# Nanobody substitutions against a RelE/ParE family toxin

The target is a type II toxin-antitoxin system RelE/ParE family toxin from the Terrabacteria group.

Target sequence: MNRHYKLRYLPLFWEDLSQAASYIAFDLNNPAAANRLVDNVEAGILEHLKNPTMSPTYPSTRRRLHPYYRFYVGNYMVFYVVIDDVMEVRRLLYKSRDIESIIR

Starting nanobody, numbered sequentially rather than by an antibody scheme: EVQLLESGGGEVQPGGSLRLSCAASGFTISSSGMSWYRQAPGKQREWVSTITSDGSIEYAESVKGRFTISRDNAKNTLYLQMSSLRAEDTAVYYCAKQKTILGVTVIGAAAYWGQGTLVTVKP

This is the structural model for those sequences.
């Protein structure tokens, strides 16, 4: 059964996204790819908002109050949790990073 | 058609002041996040300051207390008031219309850039 979910964001998610976009645009000198990342992250968030609990949970060795869900945008992963009717977007991380030490 | 035109650059002594302007056309500046960036010779472009559509303001640490971003919605113009200028502030300054996700501005991703205006702080 589909439910209406609300979006909420951690401040750290915006920091993650801005760092990634700035790296691609300026360090890699590829502003077009930075813009595509931002567009694709938005599209991914809106798509998963339709049914946030259908995505695979991130497997973890830690016990957490709320399981983390994830989806990919290119080489990045977007992590979120679902609390009642809220999809809370928490992190955007490059896929080869030490995920366990970064998410809690 | 979105256009951004920076002006107000020039030469200035250390400790001096300049006011940069960015005349916008093709959109209403109050409807999006607007930013200043700068690029020193031989260096990568870096973020300087942002004003969001709701009026929230952020600065890079290197310019806090010395630079003030503002806008005049009636003139559709973005400003950067620079004071206490230092040699390291020498750069081409760019106005940018920022990309957003669901209305939230994303620093580092710009939908449109101006052509830039040169600020030179004499050594």
């Amino acid at each position: 059964m589909n439910r209406h979910y609300k979006l909420r964001y951690l401040p750290l998610f915006w920091e993650d996204l801005s760092q990634a976009a700035s790296y691609i645009a300026f360090d890699l000198n590829n502003p077009a790819a930075a813009n595509r990342l931002v567009d694709n992250v938005e599209a991914g968030i809106l798509e998963h908002l339709k049914n946030p609990t259908m995505s695979p949970t991130y497997p973890s060795t830690r016990r957490r109050l709320h399981p983390y869900y994830r989806f990919y945008v290119g080489n990045y992963m977007v992590f979120y949790v679902v609390i009642d009717d809220v999809m809370e977007v928490r992190r955007l991380l490059y896929k080869s990073r030490d995920i366990e030490s970064i998410i809690r | 058609e979105v256009q951004l035109l920076e002006s107000g650059g020039g030469e200035v002594q250390p400790g001096g002041s300049l006011r940069l302007s960015c005349a916008a056309s093709g959109f209403t500046i109050s409807s999006s996040g607007m930013s200043w960036y700068r690029q020193a010779p031989g260096k990568q472009r870096e973020w300087v300051s942002t004003i969001t559509s709701d009026g929230s303001i952020e600065y890079a640490e290197s310019v806090k207390g010395r630079f003030t971003i503002s806008r005049d919605n009636a003139k559709n113009t973005l400003y950067l008031q620079m004071s206490s200028l230092r040699a390291e502030d020498t750069a081409v300054y760019y106005c940018a219309k920022q990309k957003t996700i669901l209305g939230v501005t994303v620093i580092g991703a710009a939908a449109y850039w101006g052509q830039g205006t040169l600020v030179t702080v004499k050594p």

All structures and binding effects here are computed predictions, and experiments might show something different.

## 1. Thr100→His and Ile101→Phe

Both substitutions lie in the nanobody's CDR3 loop. Thr100 only grazes target Val38 and Glu42, while Ile101 rests against target Trp14, Val38, Val41 and Glu42.

The pair is predicted to diminish binding, so the starting design is kept. The variant cannot be placed reliably on the target. A rigid phenyl ring may fit poorly where isoleucine sat, though the histidine could also be responsible.

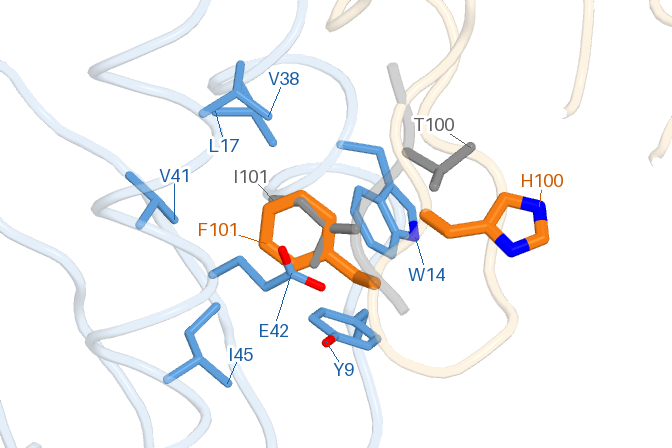
Ile101→Phe and Thr100→His near target Trp14, Val38, Val41 and Glu42, with old side chains in gray, new ones in orange and target residues in blue. These views use one predicted model apiece and draw its polar contacts as dashes; the discussion ignores those that don't recur across predictions.

## 2. Val106→Thr

Val106, in CDR3, touches target Leu17 and Val38. Threonine has nearly the same shape, with a hydroxyl in place of one methyl group.

This variant comes out behind the starting design in the prediction and is dropped. Its bound position is uncertain, but a likely cost is burying a hydroxyl between hydrocarbon side chains that cannot hydrogen bond to it.

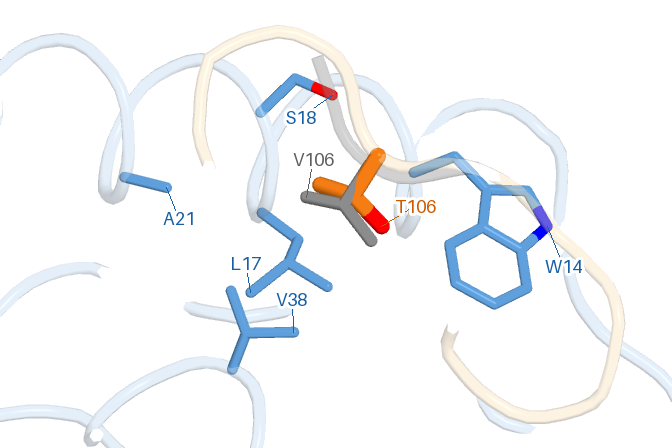
Val106→Thr with target Trp14, Leu17, Ser18, Ala21 and Val38.

## 3. Thr100→Arg and Leu102→Val

In CDR3, Thr100 lies at the fringe of the interface. Leu102 reaches target Leu7 and Leu46, and its backbone hydrogen bonds to target Glu42.

The calculation disfavors the pair, and neither substitution is kept. No dependable complex emerges. Valine may be too short to reach the target leucines, or the long, charged arginine may disturb the loop.

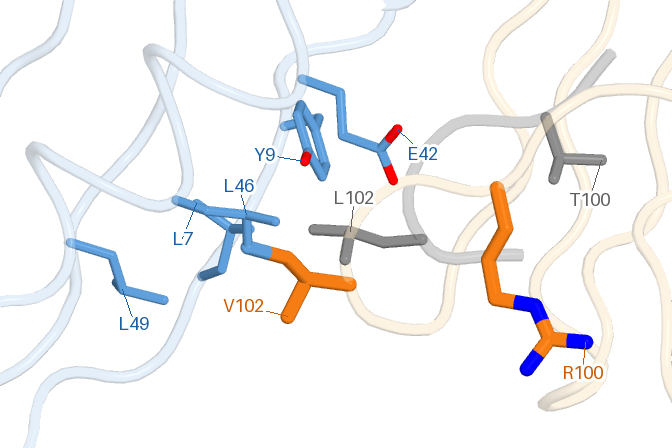
Leu102→Val and Thr100→Arg near target Leu7, Tyr9, Glu42 and Leu46.

## 4. Val104→Ala and Ala109→Gly

Two CDR3 side chains are trimmed: Val104, which lies against target Trp14, and Ala109, which touches target Val38.

The predicted effect is negative, leaving the starting design as the best so far. The new contacts are unresolved. Both substitutions remove nonpolar surface, and glycine adds backbone flexibility, so either might contribute.

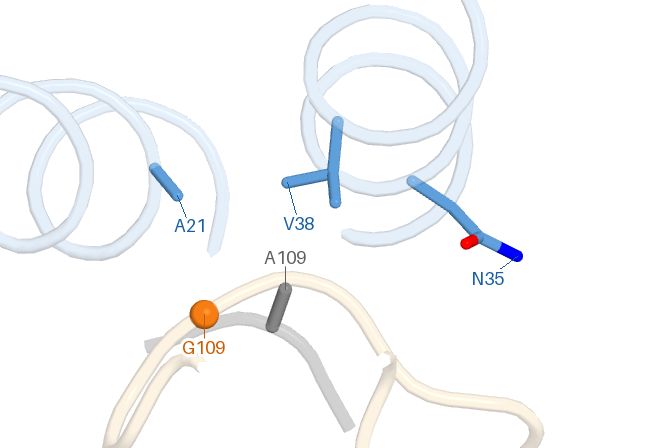
Ala109→Gly beside target Ala21, Asn35 and Val38.

## 5. Val104→Thr and Ala111→Asp

This variant makes two CDR3 positions more polar. Val104 contacts target Trp14, whereas Ala111 has no lasting contact with the target.

The pair is predicted to boost binding strongly, and both substitutions are carried forward. Thr104 still lies against Trp14, and Asp111 finds no steady partner on the target. Elsewhere, binder Leu102 adds packing against target Glu42, while binder Ala109 loses its packing against target Val38. These small shifts do not explain so large a gain. Polar groups may suit partly exposed positions or stabilize the loop, but neither substitution can be credited alone.

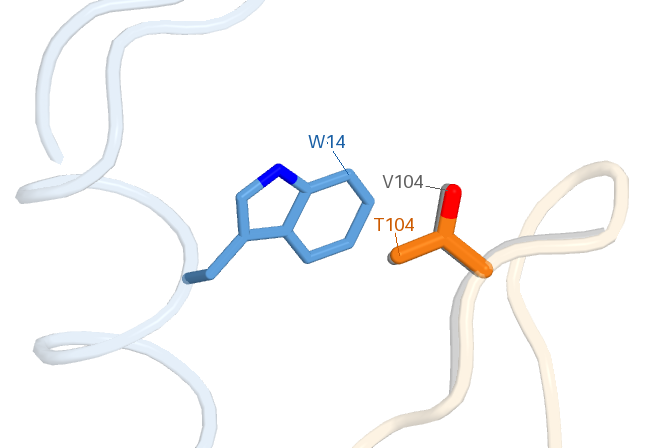
Val104→Thr beside target Trp14.

## 6. Gly33→Ala

Gly33 sits in CDR1 and makes no consistent contact with the target. Alanine adds a methyl group and restricts the backbone.

The calculation favors this variant, which becomes the best design so far. Ala33 has no steady target contact either, but binder Leu102 now also touches target Tyr9, Trp14 and Ile45, while binder Ile101 loses target Val41. The effect is probably indirect, perhaps through the way CDR1 supports CDR3.

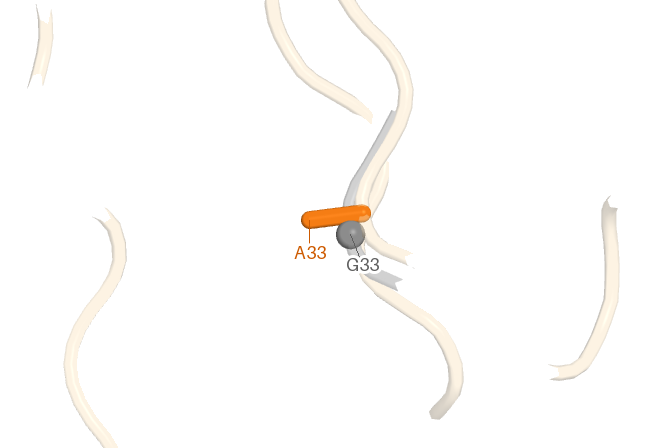
Gly33→Ala, with no target residue close enough to be drawn.

## 7. Leu102→Tyr and Ile107→Tyr

Two CDR3 residues become aromatic. Leu102 contacts target Tyr9, Trp14, Glu42, Ile45 and Leu46, with a backbone hydrogen bond to Glu42. The backbone of Ile107 bonds to target Ser18.

The variant falls far behind the best design so far in the prediction and is discarded. Its placement on the target is unclear. Tyrosine could crowd the surface that Leu102 occupies, although the ring at 107 may share the blame.

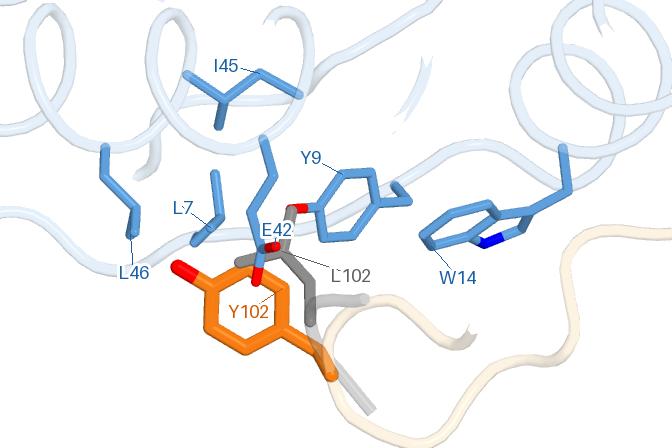
Leu102→Tyr among target Leu7, Tyr9, Trp14, Glu42, Ile45 and Leu46.

## 8. Ile101→Leu

At this stage, CDR3 residue Ile101 touches target Trp14, Val38 and Glu42. Leucine is the same size but branches one carbon farther from the backbone.

The substitution is predicted to be helpful and joins Ala33, Thr104 and Asp111 in the best design so far. Leu101 keeps those partners and restores the contact with target Val41, while binder Leu102 gives up target Tyr9, Trp14 and Ile45. Leucine's forked tip probably fits better between the target's helices, and that fit seems to outweigh its neighbor's lost contacts.

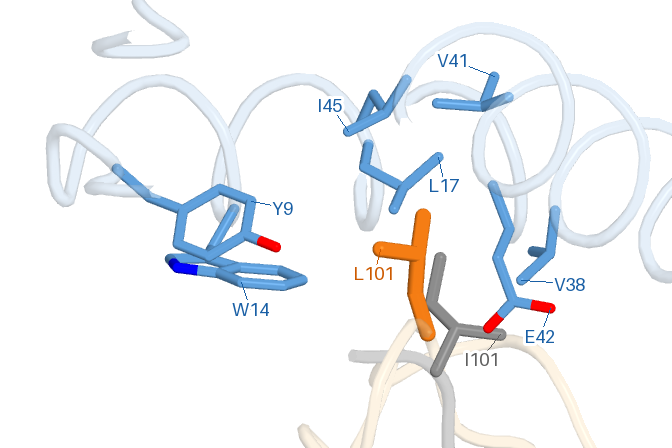
Ile101→Leu among target Trp14, Leu17, Val38, Val41 and Glu42.

## 9. Leu101→Val and Gly108→Ser

Leu101 nestles among target Trp14, Val38, Val41 and Glu42. Farther along CDR3, Gly108 skims target Ala21, Ser22, Ala25 and Phe26.

The predicted effect is strongly negative, and the pair is not adopted. With no trustworthy bound structure, the reasons are tentative: valine may underfill the leucine's site, and serine may need room that glycine does not.

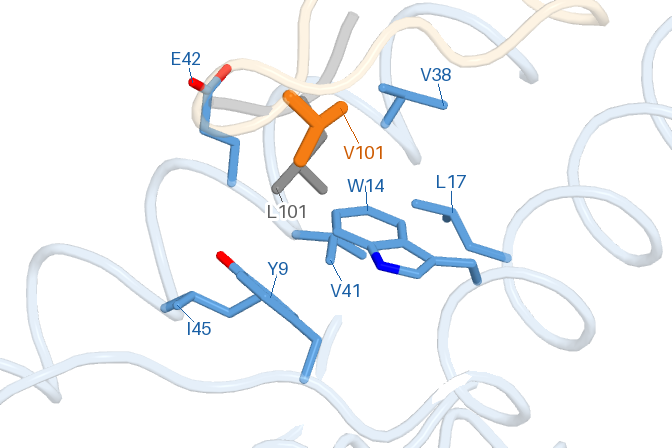
Leu101→Val with target Trp14, Val38, Val41 and Glu42.

## 10. Leu102→Glu and Gly108→Ile

In CDR3, Leu102 touches target Glu42 and Leu46 and keeps its backbone bond to Glu42. Gly108 passes lightly over the target helix around Ser22 and Phe26.

The calculation strongly disfavors this combination, so the best design so far stands. The variant settles into no clear binding arrangement. A glutamate at 102 could be repelled by target Glu42, and a bulky isoleucine at 108 could push the loop off the surface.

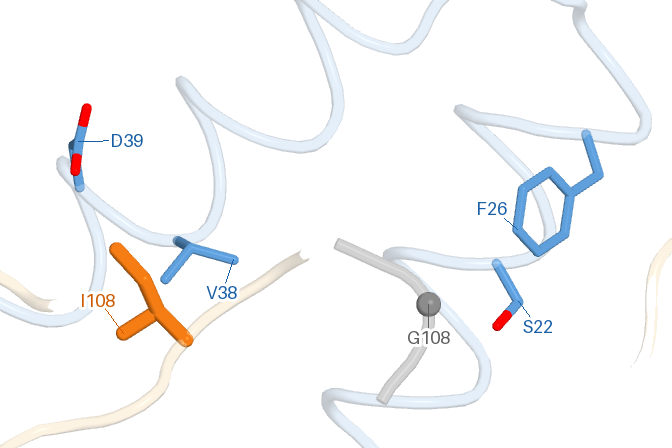
Gly108→Ile, with the variant laid onto the earlier design's pose, near target Ser22, Phe26, Val38 and Asp39.

## 11. Leu101→Val

Here valine is the only substitution, replacing the CDR3 leucine that contacts target Trp14, Val38, Val41 and Glu42.

It is predicted to diminish binding, and Leu101 stays. Val101 retains Trp14 and Glu42 but loses both target valines, suggesting that it is too short for the site. The penalty is milder than in variant 9, which implies that Gly108→Ser adds a cost of its own there.

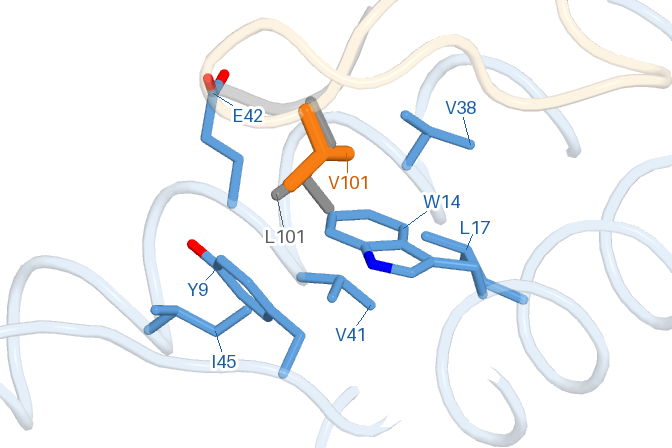
Leu101→Val among target Trp14, Leu17, Val38, Val41 and Glu42.

## 12. Thr104→Ser

CDR3 residue Thr104 leans on target Trp14. Serine keeps the hydroxyl and drops the methyl group.

The change is predicted to be harmless but offers no clear gain, so Thr104 is retained. Ser104 still touches Trp14, and the methyl group appears dispensable.

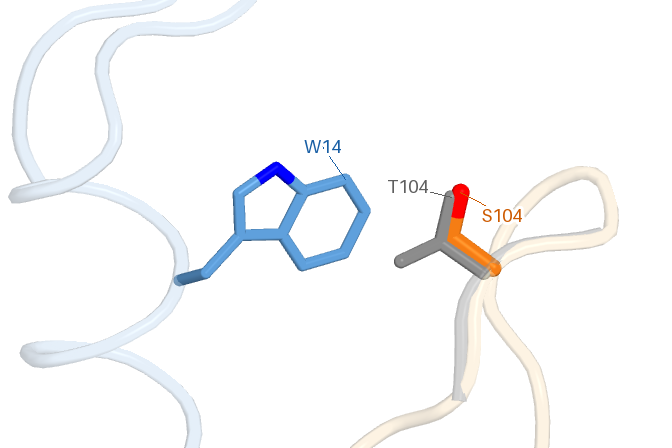
Thr104→Ser beside target Trp14.

## 13. Ile107→Pro

Ile107, in CDR3, engages target Ser18 through a backbone hydrogen bond. Proline ties the side chain back onto the backbone nitrogen.

This variant comes out behind in the prediction and is set aside. Pro107 preserves the hydrogen bond and even adds packing against Ser18, so the contacts do not account for the result. The ring may strain the conformation that the loop adopts on the target.

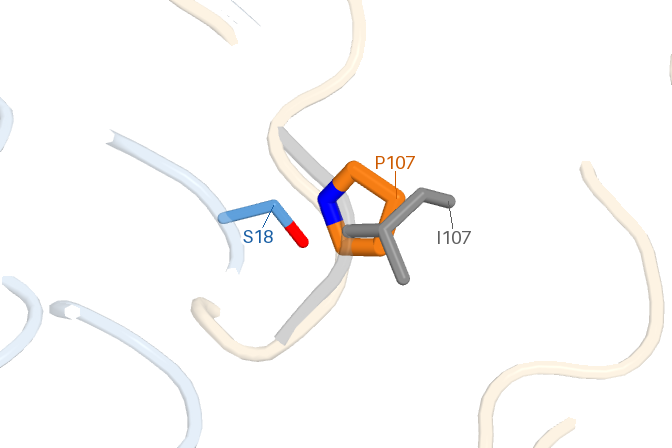
Ile107→Pro beside target Ser18.

## 14. Leu101→Tyr

A large aromatic side chain with a polar tip replaces CDR3 residue Leu101, whose target partners are Trp14, Val38, Val41 and Glu42.

The substitution is predicted to be very harmful and is not kept. Tyr101 hydrogen bonds to target Tyr9 and lies against Tyr9, Phe13, Trp14, Glu42 and Ile45, but no longer against Val38 or Val41. Binder Leu102 gains target Tyr9 while losing Leu46 and Glu42, including the backbone bond. Binder Ile107 gains a backbone bond to target Ser22. The ring apparently cannot fit where leucine does and displaces the loop, with the new contacts failing to make up for the old.

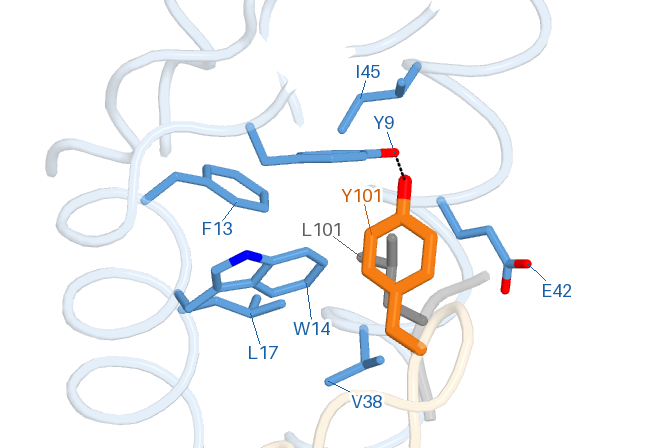
Leu101→Tyr among target Tyr9, Phe13, Trp14, Val38, Glu42 and Ile45.

## 15. Leu101→Tyr and Ala109→Ile

Tyrosine again replaces Leu101 at the site lined by target Trp14, Val38, Val41 and Glu42. The second CDR3 substitution enlarges Ala109, which only brushes target Ala21, Asn35 and Val38.

The pair is strongly disfavored by the calculation and is dropped. Its contacts cannot be assigned with confidence. Tyrosine alone carries a large predicted penalty, so isoleucine evidently provides no rescue, and its own effect is unknown.

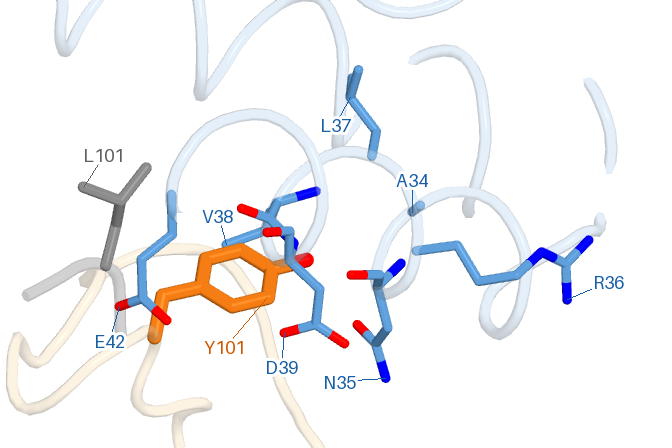
Leu101→Tyr, with the variant superimposed on the earlier design's pose, shown with target Asn35, Val38, Asp39 and Glu42.

## 16. Ile107→Leu

This substitution moves the side-chain branch of Ile107, the CDR3 residue whose backbone bonds to target Ser18.

The predicted effect is about neutral, and Ile107 stays. Leu107 makes the same hydrogen bond, consistent with a position where backbone geometry matters more than the exact branching of the side chain.

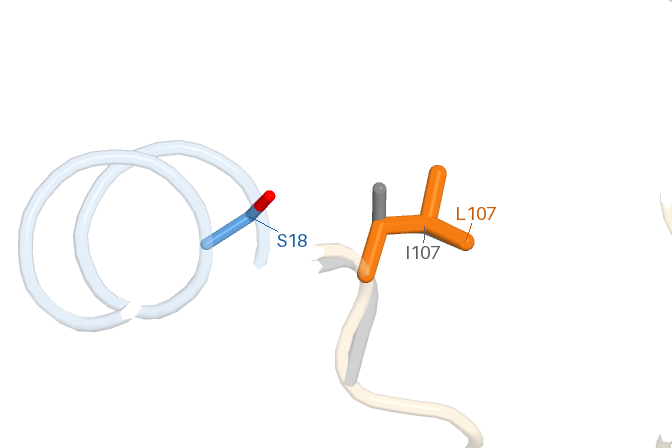
Ile107→Leu beside target Ser18.

## 17. Leu102→Tyr and Thr104→Leu

Both CDR3 side chains grow. Leu102 contacts target Glu42 and Leu46, with its backbone bonded to Glu42, and Thr104 touches target Trp14.

The variant is predicted to diminish binding sharply and is not adopted. Tyr102 spreads across target Leu7, Tyr9, Trp14, Ile45 and Leu46 but loses Glu42 and the hydrogen bond, while Leu104 stays on Trp14. Binder Ile107 adds packing against target Ser18 and a backbone bond to Ser22, but binder Leu101 loses target Val38 and Val41. As in variant 14, extra bulk seems to draw the loop away from these valines and the Glu42 bond, though the two substitutions cannot be separated.

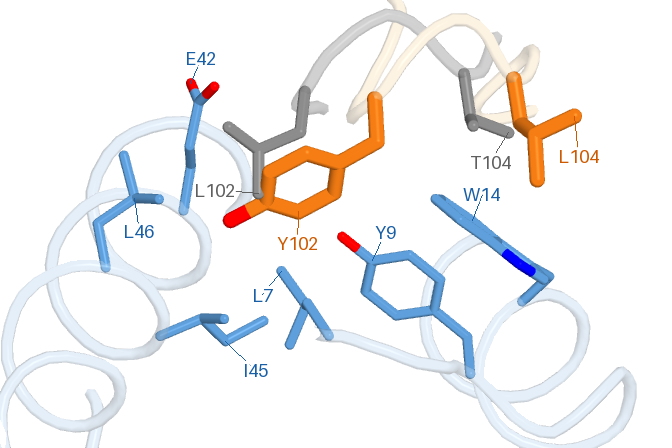
Leu102→Tyr and Thr104→Leu near target Leu7, Tyr9, Trp14, Glu42, Ile45 and Leu46.

## The final design and what the target wants

The best design overall is variant 8, carrying Gly33→Ala, Ile101→Leu, Val104→Thr and Ala111→Asp. It comes out far ahead of the starting design in the prediction, and its interface is modelled with confidence.

Final sequence: EVQLLESGGGEVQPGGSLRLSCAASGFTISSSAMSWYRQAPGKQREWVSTITSDGSIEYAESVKGRFTISRDNAKNTLYLQMSSLRAEDTAVYYCAKQKTLLGTTVIGAADYWGQGTLVTVKP

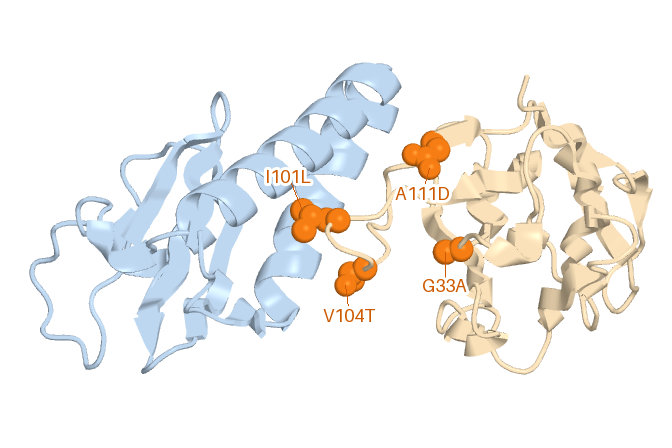
The whole final complex, with the target in pale blue, the binder in pale orange and side chains that differ from the start as orange spheres.

The predictions favor a CDR3 that lays medium-sized aliphatic side chains against the target's helices. Leucine is the best residue tried at binder position 101, where it meets target Trp14, Val38, Val41 and Glu42. Binder Leu102 covers target Leu46, and the nonpolar Val106 covers target Leu17 and Val38. At 104, either threonine or serine suits the place beside target Trp14. Away from direct contact, binder Ala33 is favored over glycine, while Asp111 is supported only together with Thr104.

Polar contacts surround this patch. The backbones of binder residues 102, 107 and 110 hydrogen bond to target Glu42, Ser18 and Asn35, respectively, with isoleucine and leucine about equal at 107. Binder Lys99 forms a salt bridge with target Asp39. In the framework, Tyr37, Arg45 and Trp113 gather around target Phe26, and Gln44 hydrogen bonds to target Asp27, although no variant tests these residues or Lys99.

The predictions argue against valine or tyrosine at 101, threonine at 106 and proline at 107. Replacing Leu102 or Gly108 is also disfavored, on the evidence of paired substitutions only. Overall, they favor keeping the loop seated on target Val38 and Val41, with its backbone bond to Glu42 intact, over adding bulk to reach more of the surface.